Q: What is the target, and where is the site?

A: It is a B3/B4 tRNA-binding domain-containing protein from Bacillota. The binder, a nanobody, sits across a patch of helices, strands and loops. Every structure and binding outcome here is a computer prediction, not a measurement.

Q: The target sequence is: MLSVTERWKQIHQGASLGLMVVKNVSSLEQYEALQDCKRDLEAVLRATFTSKEELSKSFPISVYSEYYKRYKKTYHVFQQLESIIFKGKSIPDVSPVVESMFMAELKNGLLTAGHEYAALNLPLTLDVATGNETYTLINGKKQAVKPQDMILSDAADIISSIIYGPDLRTCILPDTKDVVFIVYAPVGISRDMVINHFTDIYAYVKLASPEARIDQQHVYA

The starting nanobody, numbered sequentially along its chain, is: QVQLVESGGGMVQPGGSLRLSCAASGFTFSDYDMSWVRRAPGKGPEWVSVILAINGATSYADSVEGRFTISRDNAKNTLYLQMNSLKPEDTALYYCARVIRVGDYPRLYWGQGTQVTVSS

Predicted complex (target, then binder):
Amino acid sequence: MLSVTERWKQIHQGASLGLMVVKNVSSLEQYEALQDCKRDLEAVLRATFTSKEELSKSFPISVYSEYYKRYKKTYHVFQQLESIIFKGKSIPDVSPVVESMFMAELKNGLLTAGHEYAALNLPLTLDVATGNETYTLINGKKQAVKPQDMILSDAADIISSIIYGPDLRTCILPDTKDVVFIVYAPVGISRDMVINHFTDIYAYVKLASPEARIDQQHVYA
Amino acid sequence: QVQLVESGGGMVQPGGSLRLSCAASGFTFSDYDMSWVRRAPGKGPEWVSVILAINGATSYADSVEGRFTISRDNAKNTLYLQMNSLKPEDTALYYCARVIRVGDYPRLYWGQGTQVTVSS
């Protein structure tokens, strides 16, 4: 399903990428059980962290913050946690499957992307950007990648980067039934953390999509 | 609860025109960039156009530039897409999308879509 280039292995030694395919997802429905979990998660997060400094230094937020800092960027999961915990914002309403992924991101701090399985031209390739590549982000913007950033491509084009996120062509849509979840795990993030994160994503997905099932799950290093 | 409801699709002959609407509710419409995205049969989504909240600036995919016009009415919480000089290649399900930004990392909330079919 996915190959890892030698260049990626050399530059990002000790890093990994998690992949989970979940089938029979309903992204068009709203379920009260998932909404209740969303509110509970917000409450737990607000009770866990008392300052922005504590949050920014927390594991695994600090691992991704160091990665993003090399590019003069701020880890977006930290920014979202800051908004929820200290500025009174709610986890946004989008779709059940995207909310499930998003809730797991906020709970565990691990960078996650989701893709429409049917839109992928397999196989996938995990590689390192030269900085000369471009792709179209989910919002339609044509974006140049950052040199040495981790990038994931299918046979047609780049589908995500750590710094800029998922592409438009393969994004989750309202009628998406089958989803590929990707976890980018820089050095310091363990295999067990990735597996536990996938367990959380799947648990949230099942609350809104009782017929959902895991088709594949892998950790590539 | 956030809702985006698209309307105005239908069948039209090549060279014809349609105007799509997207009624928005459950959020402060004027605060968000809004987008149109389409999906042709058997293909993935293609970005069509975006209109920014901050200054109303618009941008278009090369395939539709000069033929399509995105607009918004913040008083009516409605997004529009005027489609002129339609081609068979424009046949697709057209989605209204709210752009949610966290730094440089965009996410989208999608409507259900409205079908546009261009055929003779």

Each round mutates the template, the best design so far. Say we put V102->P into CDR3, where the valine touches target H76, Q79 and Q80. Gain, loss, or no real change?

A: A predicted loss, so the template stays. Proline makes no lasting contact, and its rigid ring may distort the loop.

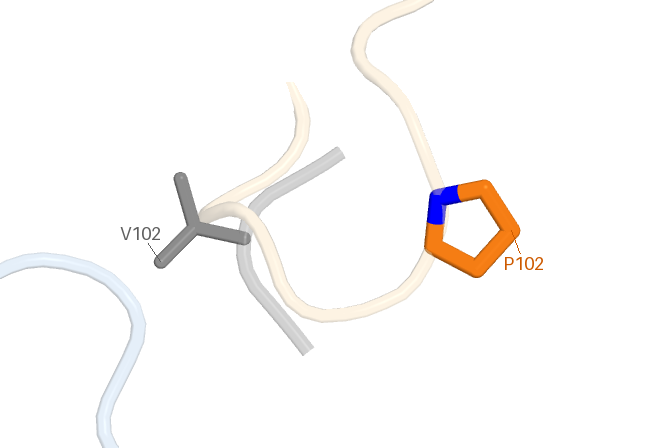
V102->P with the old binder overlaid on the new pose, old side chain gray and new orange; target residues, blue elsewhere, are too distant to draw. Dashes in these pictures mark polar contacts in a single prediction; some don't hold up in repeat predictions, and the text doesn't count them.

Q: Summarise the consequence of V102->Y, replacing that same valine.

A: Enhanced predicted binding, and this becomes the template. Tyrosine lies against target H76 and Q80, probably covering more surface than valine.

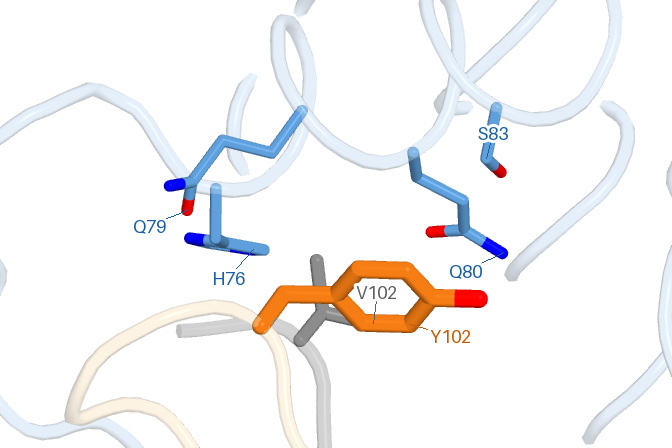
V102->Y with target H76, Q79, Q80 and S83.

Q: In CDR3, the G103 backbone hydrogen-bonds to target Q79. Does G103->A improve or worsen binding?

A: Neither, in the model. The bond survives and a methyl seems to add little, so glycine stays.

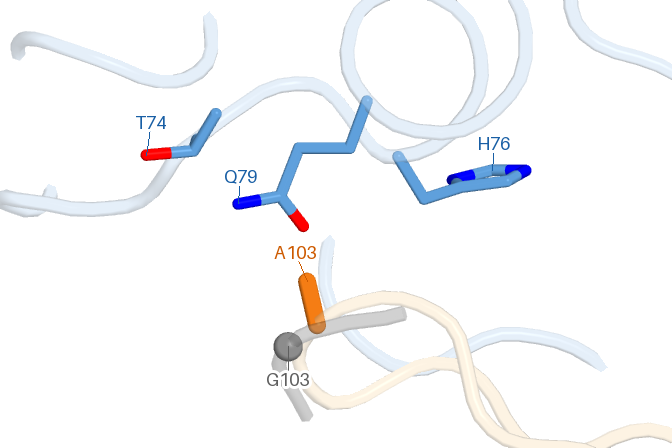
G103->A with target T74, H76 and Q79.

Q: CDR3's I100 only grazes target P92. Label I100->V as gain, loss or neutral.

A: Neutral, as computed, and not kept. The shorter valine loses a contact that was probably contributing little.

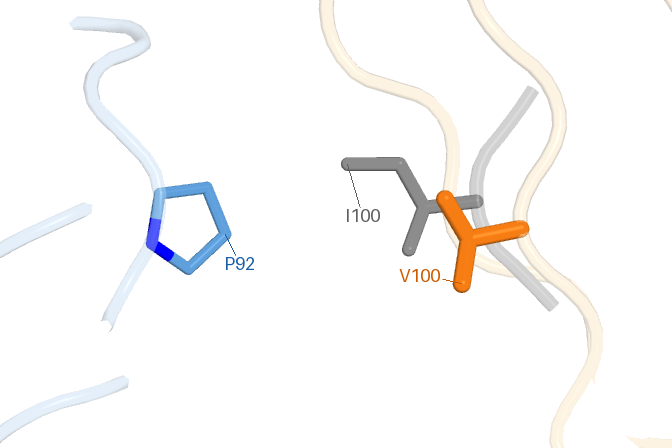
I100->V with target P92.

Q: CDR3's R107 touches target F102, hydrogen-bonds to H76 and forms a salt bridge with E105. What would you expect R107->I to do to binding?

A: Probably strengthen it, and this is the new template. Isoleucine nestles against target P92, V94 and F102. That hydrophobic packing apparently outweighs the lost polar bonds and some lost framework contacts.

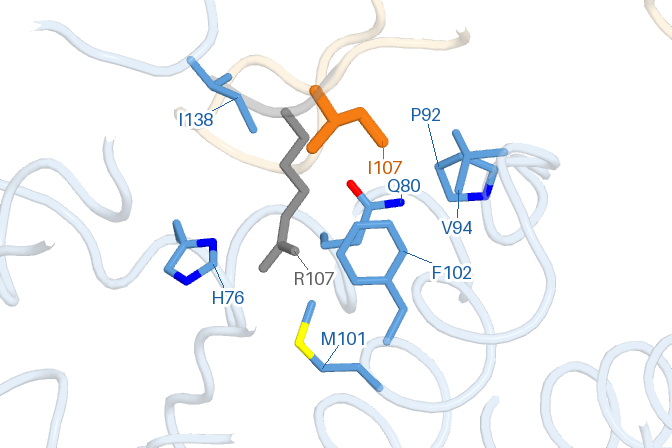
R107->I with target H76, P92, V94, M101 and F102.

Q: Binder Y102 now touches target H76, Q80, P92, F102 and L106, and hydrogen-bonds to E105. Say we combine Y102->F with I107->Y, replacing the new isoleucine. Gain, loss, or no real change?

A: A predicted gain, and both mutations enter the template. Binder F102 sits among target Q80, I84, P92, F102 and L106. Binder Y107 touches target F102 and hydrogen-bonds to H76, which also gains bonds to the backbone of binder D104 and Y105. Phenylalanine may suit the largely oily pocket while tyrosine serves its polar rim, but neither can be credited alone.

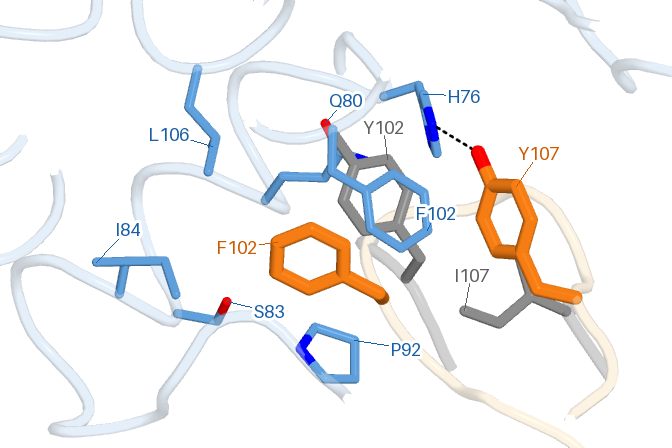
Y102->F and I107->Y with target H76, Q80, I84, P92, F102 and L106.

Q: CDR3's Y105 lies against target H76, L111, Y164, G165 and P166, and hydrogen-bonds to Y68 and the I162 backbone. Summarise the consequence of Y105->G together with F102->L in that pocket.

A: Greatly reduced predicted binding, so neither is kept. Leucine still reaches target Q80, P92 and F102, but glycine holds nothing steadily. Removing the tyrosine is a plausible cause, though this pair cannot establish it.

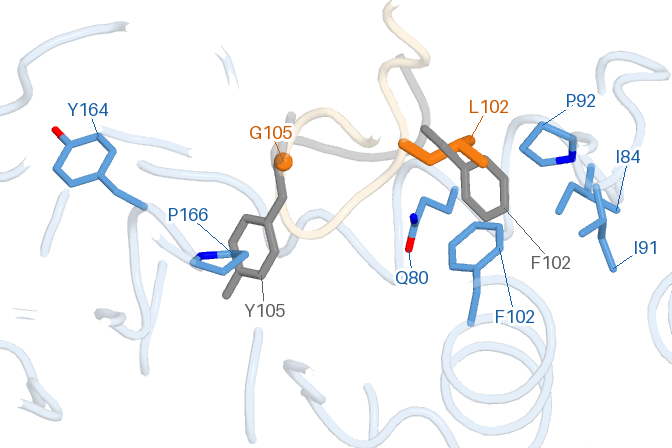
F102->L and Y105->G with target Q80, I84, P92, F102, Y164 and P166.

Q: Does Y105->R at that same tyrosine improve or worsen binding, when paired with T28->P, at a CDR1 position with no stable target contact?

A: Neither; the prediction is neutral and the template stands. Proline also stays clear of the target. Arginine keeps target H76, G165 and the I162 backbone bond, so its long side chain may partly stand in for the ring.

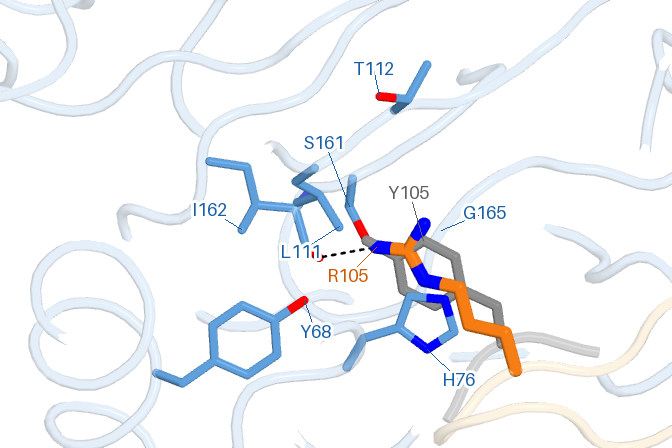
Y105->R with target Y68, H76, L111, I162 and G165.

Q: In CDR3, G103 now just brushes target H76, Q79 and Q80, while P106 rests on target N139. Label G103->H plus P106->K as gain, loss or neutral.

A: A large computed loss, and both are dropped. Histidine hydrogen-bonds to target S83 and the Q79 backbone, and lysine keeps N139. However, binder F102 loses target L106, and bonds to target H76 and Y68 disappear. The new contacts may come at the cost of the loop's fit.

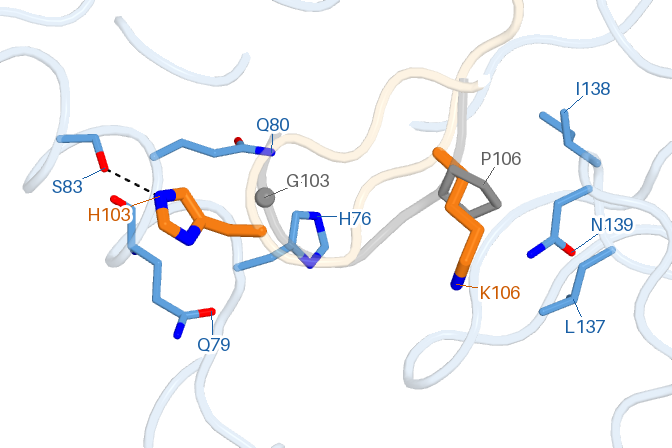
G103->H and P106->K with target Q79, Q80, S83, I138 and N139.

Q: What would you expect G103->L alone, at that lightly touching glycine, to do to binding?

A: Probably weaken it sharply, so glycine remains. Leucine meets target Q80, but binder F102 loses target I84 and L106. Since alanine is tolerated on an earlier template, bulk is the likely problem.

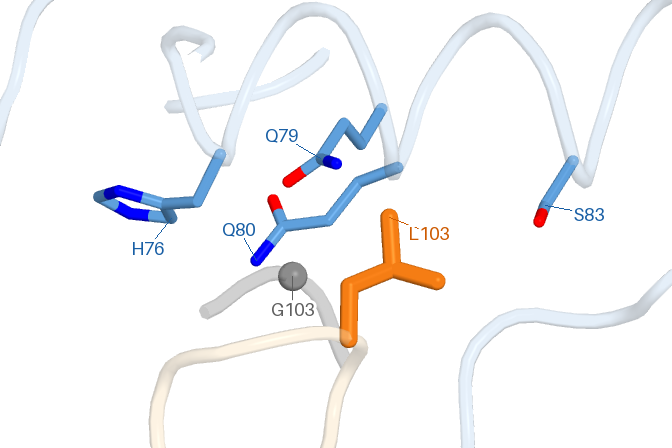
G103->L with target H76, Q79, Q80 and S83.

Q: Say we make P106->Y, at the proline touching target N139. Gain, loss, or no real change?

A: No real change is predicted, and proline stays. Tyrosine also touches target N139, and its larger ring seems to find no additional partner.

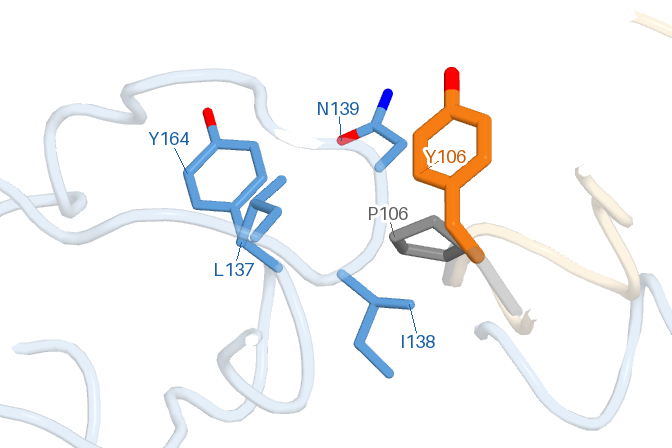
P106->Y with target L137, I138, N139 and Y164.

Q: Summarise the consequence of Y105->W, at the tyrosine lying among target H76, L111 and Y164 to P166.

A: Essentially unaltered binding in the model, so tyrosine stays. Tryptophan keeps that packing, adds target A113 and I162, and bonds to the I163 backbone. These gains may simply offset the lost bonds to target Y68 and I162.

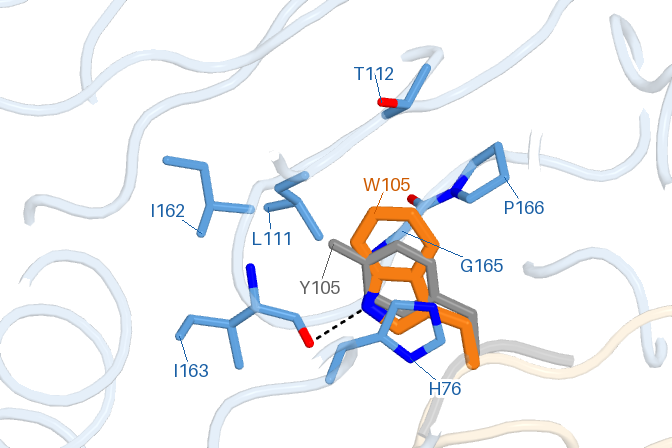
Y105->W with target H76, L111, I162, I163, G165 and P166.

Q: At the base of CDR3, R98 hydrogen-bonds to the backbone of target D93. Does R98->S improve or worsen binding?

A: It worsens predicted binding greatly, and arginine is retained. Serine loses the contact, and binder D104 and Y105 lose their backbone bonds to target H76. Arginine may therefore help position the whole loop.

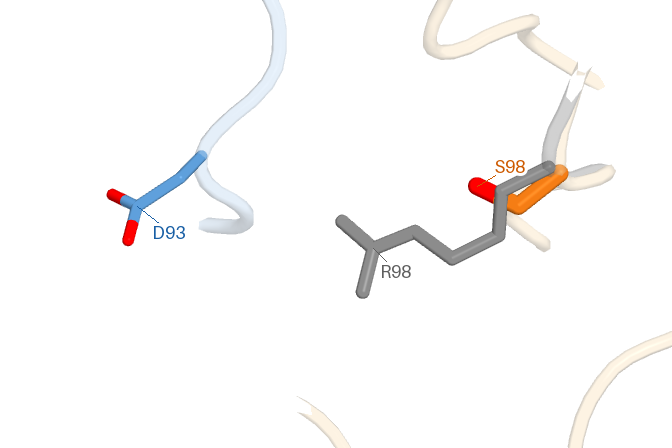
R98->S with target D93.

Q: CDR3's D104 forms a salt bridge with target K73 and touches H76. Label D104->I as gain, loss or neutral.

A: Neutral by prediction, leaving the template unchanged. Isoleucine keeps the backbone bond to target H76 and leans on Y68, H76 and Q79, which may compensate for the salt bridge.

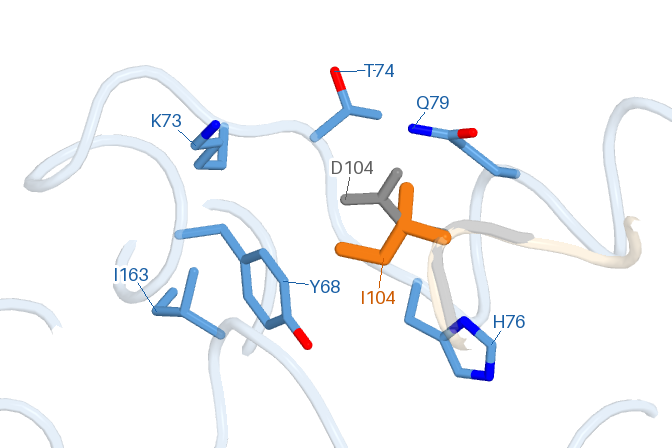
D104->I with target Y68, K73, H76 and Q79.

Q: CDR3's L108 contacts target I138. What would you expect L108->M to do to binding, if anything?

A: Probably nothing, so leucine stays. Methionine reaches target I138 and N139, and seems to do much the same hydrophobic job.

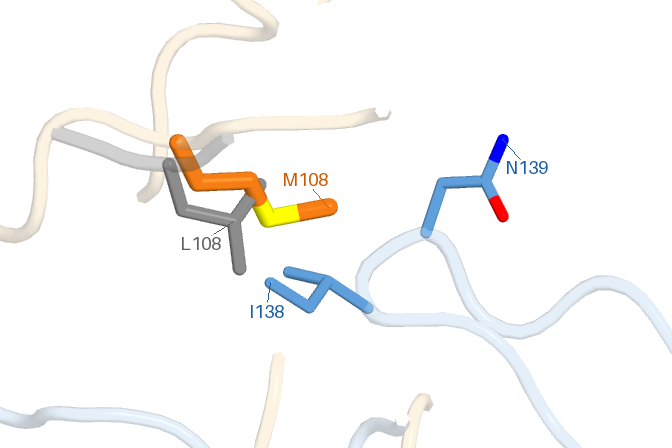
L108->M with target I138 and N139.

Q: Say we make Y105->G by itself, at the ring beside target H76, L111 and Y164 to P166. Gain, loss, or no real change?

A: A large predicted loss, and it is not kept. Glycine has no lasting contact, and binder Y107 also lets go of target H76. Emptying this space, and perhaps loosening the loop, appears sufficient without F102->L.

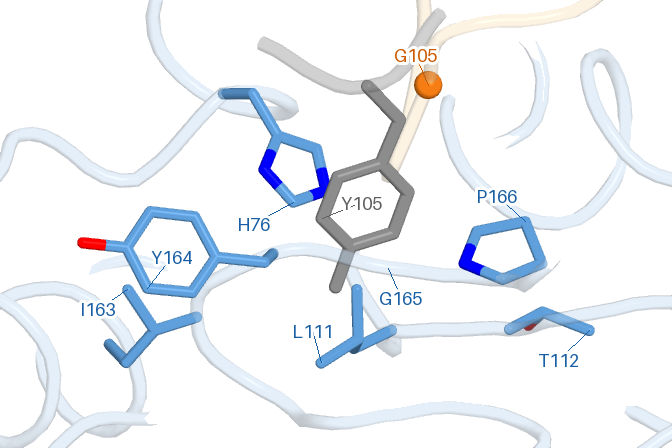
Y105->G with target H76, L111, Y164, G165 and P166.

Q: CDR3's Y109 touches target V94. Summarise the consequence of Y109->V with G103->D, at the glycine skimming target H76, Q79 and Q80.

A: Reduced computed binding, so the template holds. Valine keeps target V94, while aspartate touches Q79 and Q80 and bonds to S83. Binder F102 again loses target L106, which fits crowding at 103, although the mutations' effects cannot be separated.

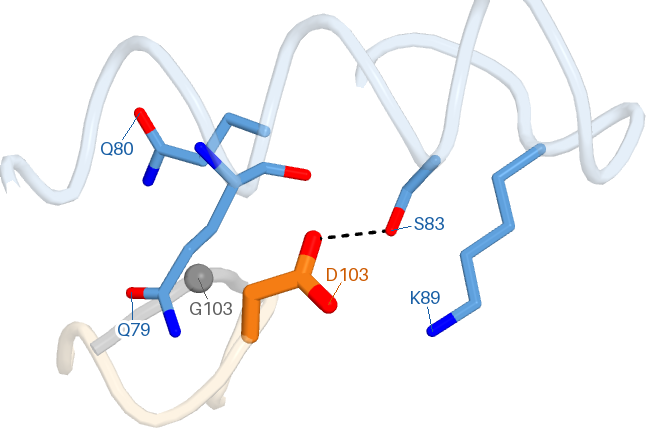
G103->D, with the old binder overlaid on the new pose, beside target Q79, Q80, S83 and K89.

Q: Which design ranks highest overall?

A: The round six template, carrying V102->F and R107->Y relative to the start. It is predicted to bind far better than the starting nanobody, with a confidently modelled interface.

Its sequence is: QVQLVESGGGMVQPGGSLRLSCAASGFTFSDYDMSWVRRAPGKGPEWVSVILAINGATSYADSVEGRFTISRDNAKNTLYLQMNSLKPEDTALYYCARVIRFGDYPYLYWGQGTQVTVSS

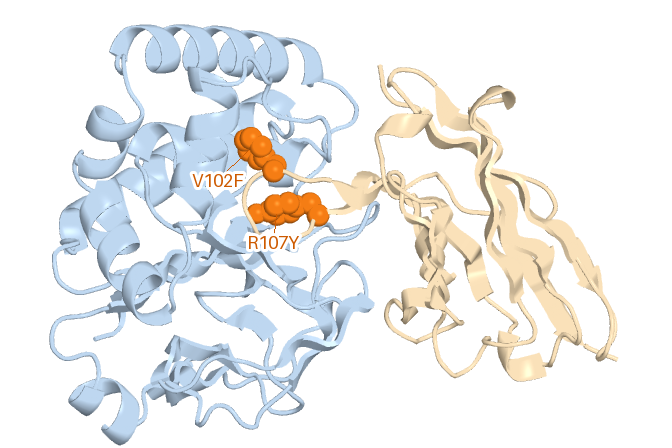
The final complex, target pale blue and binder pale orange, with the side chains changed from the start as orange spheres.

Q: What does this target want from a binder?

A: The predictions favor an interface led by CDR3. Binder position 102 does best with an aromatic ring facing target I84, P92, F102 and L106. At binder 107, isoleucine outranks arginine, and tyrosine paired with phenylalanine at 102 ranks higher still. Position 105 needs a large side chain: tyrosine, tryptophan or apparently arginine. Position 98 favors arginine reaching the target D93 backbone.

Binder positions 100, 104, 106 and 108 tolerate the single mutations tried. Framework residues R39, P45, W47 and W110 also contact the target, but their importance is untested. The predictions argue against proline at 102, bulk at 103, glycine at 105 and shortening R98 to serine.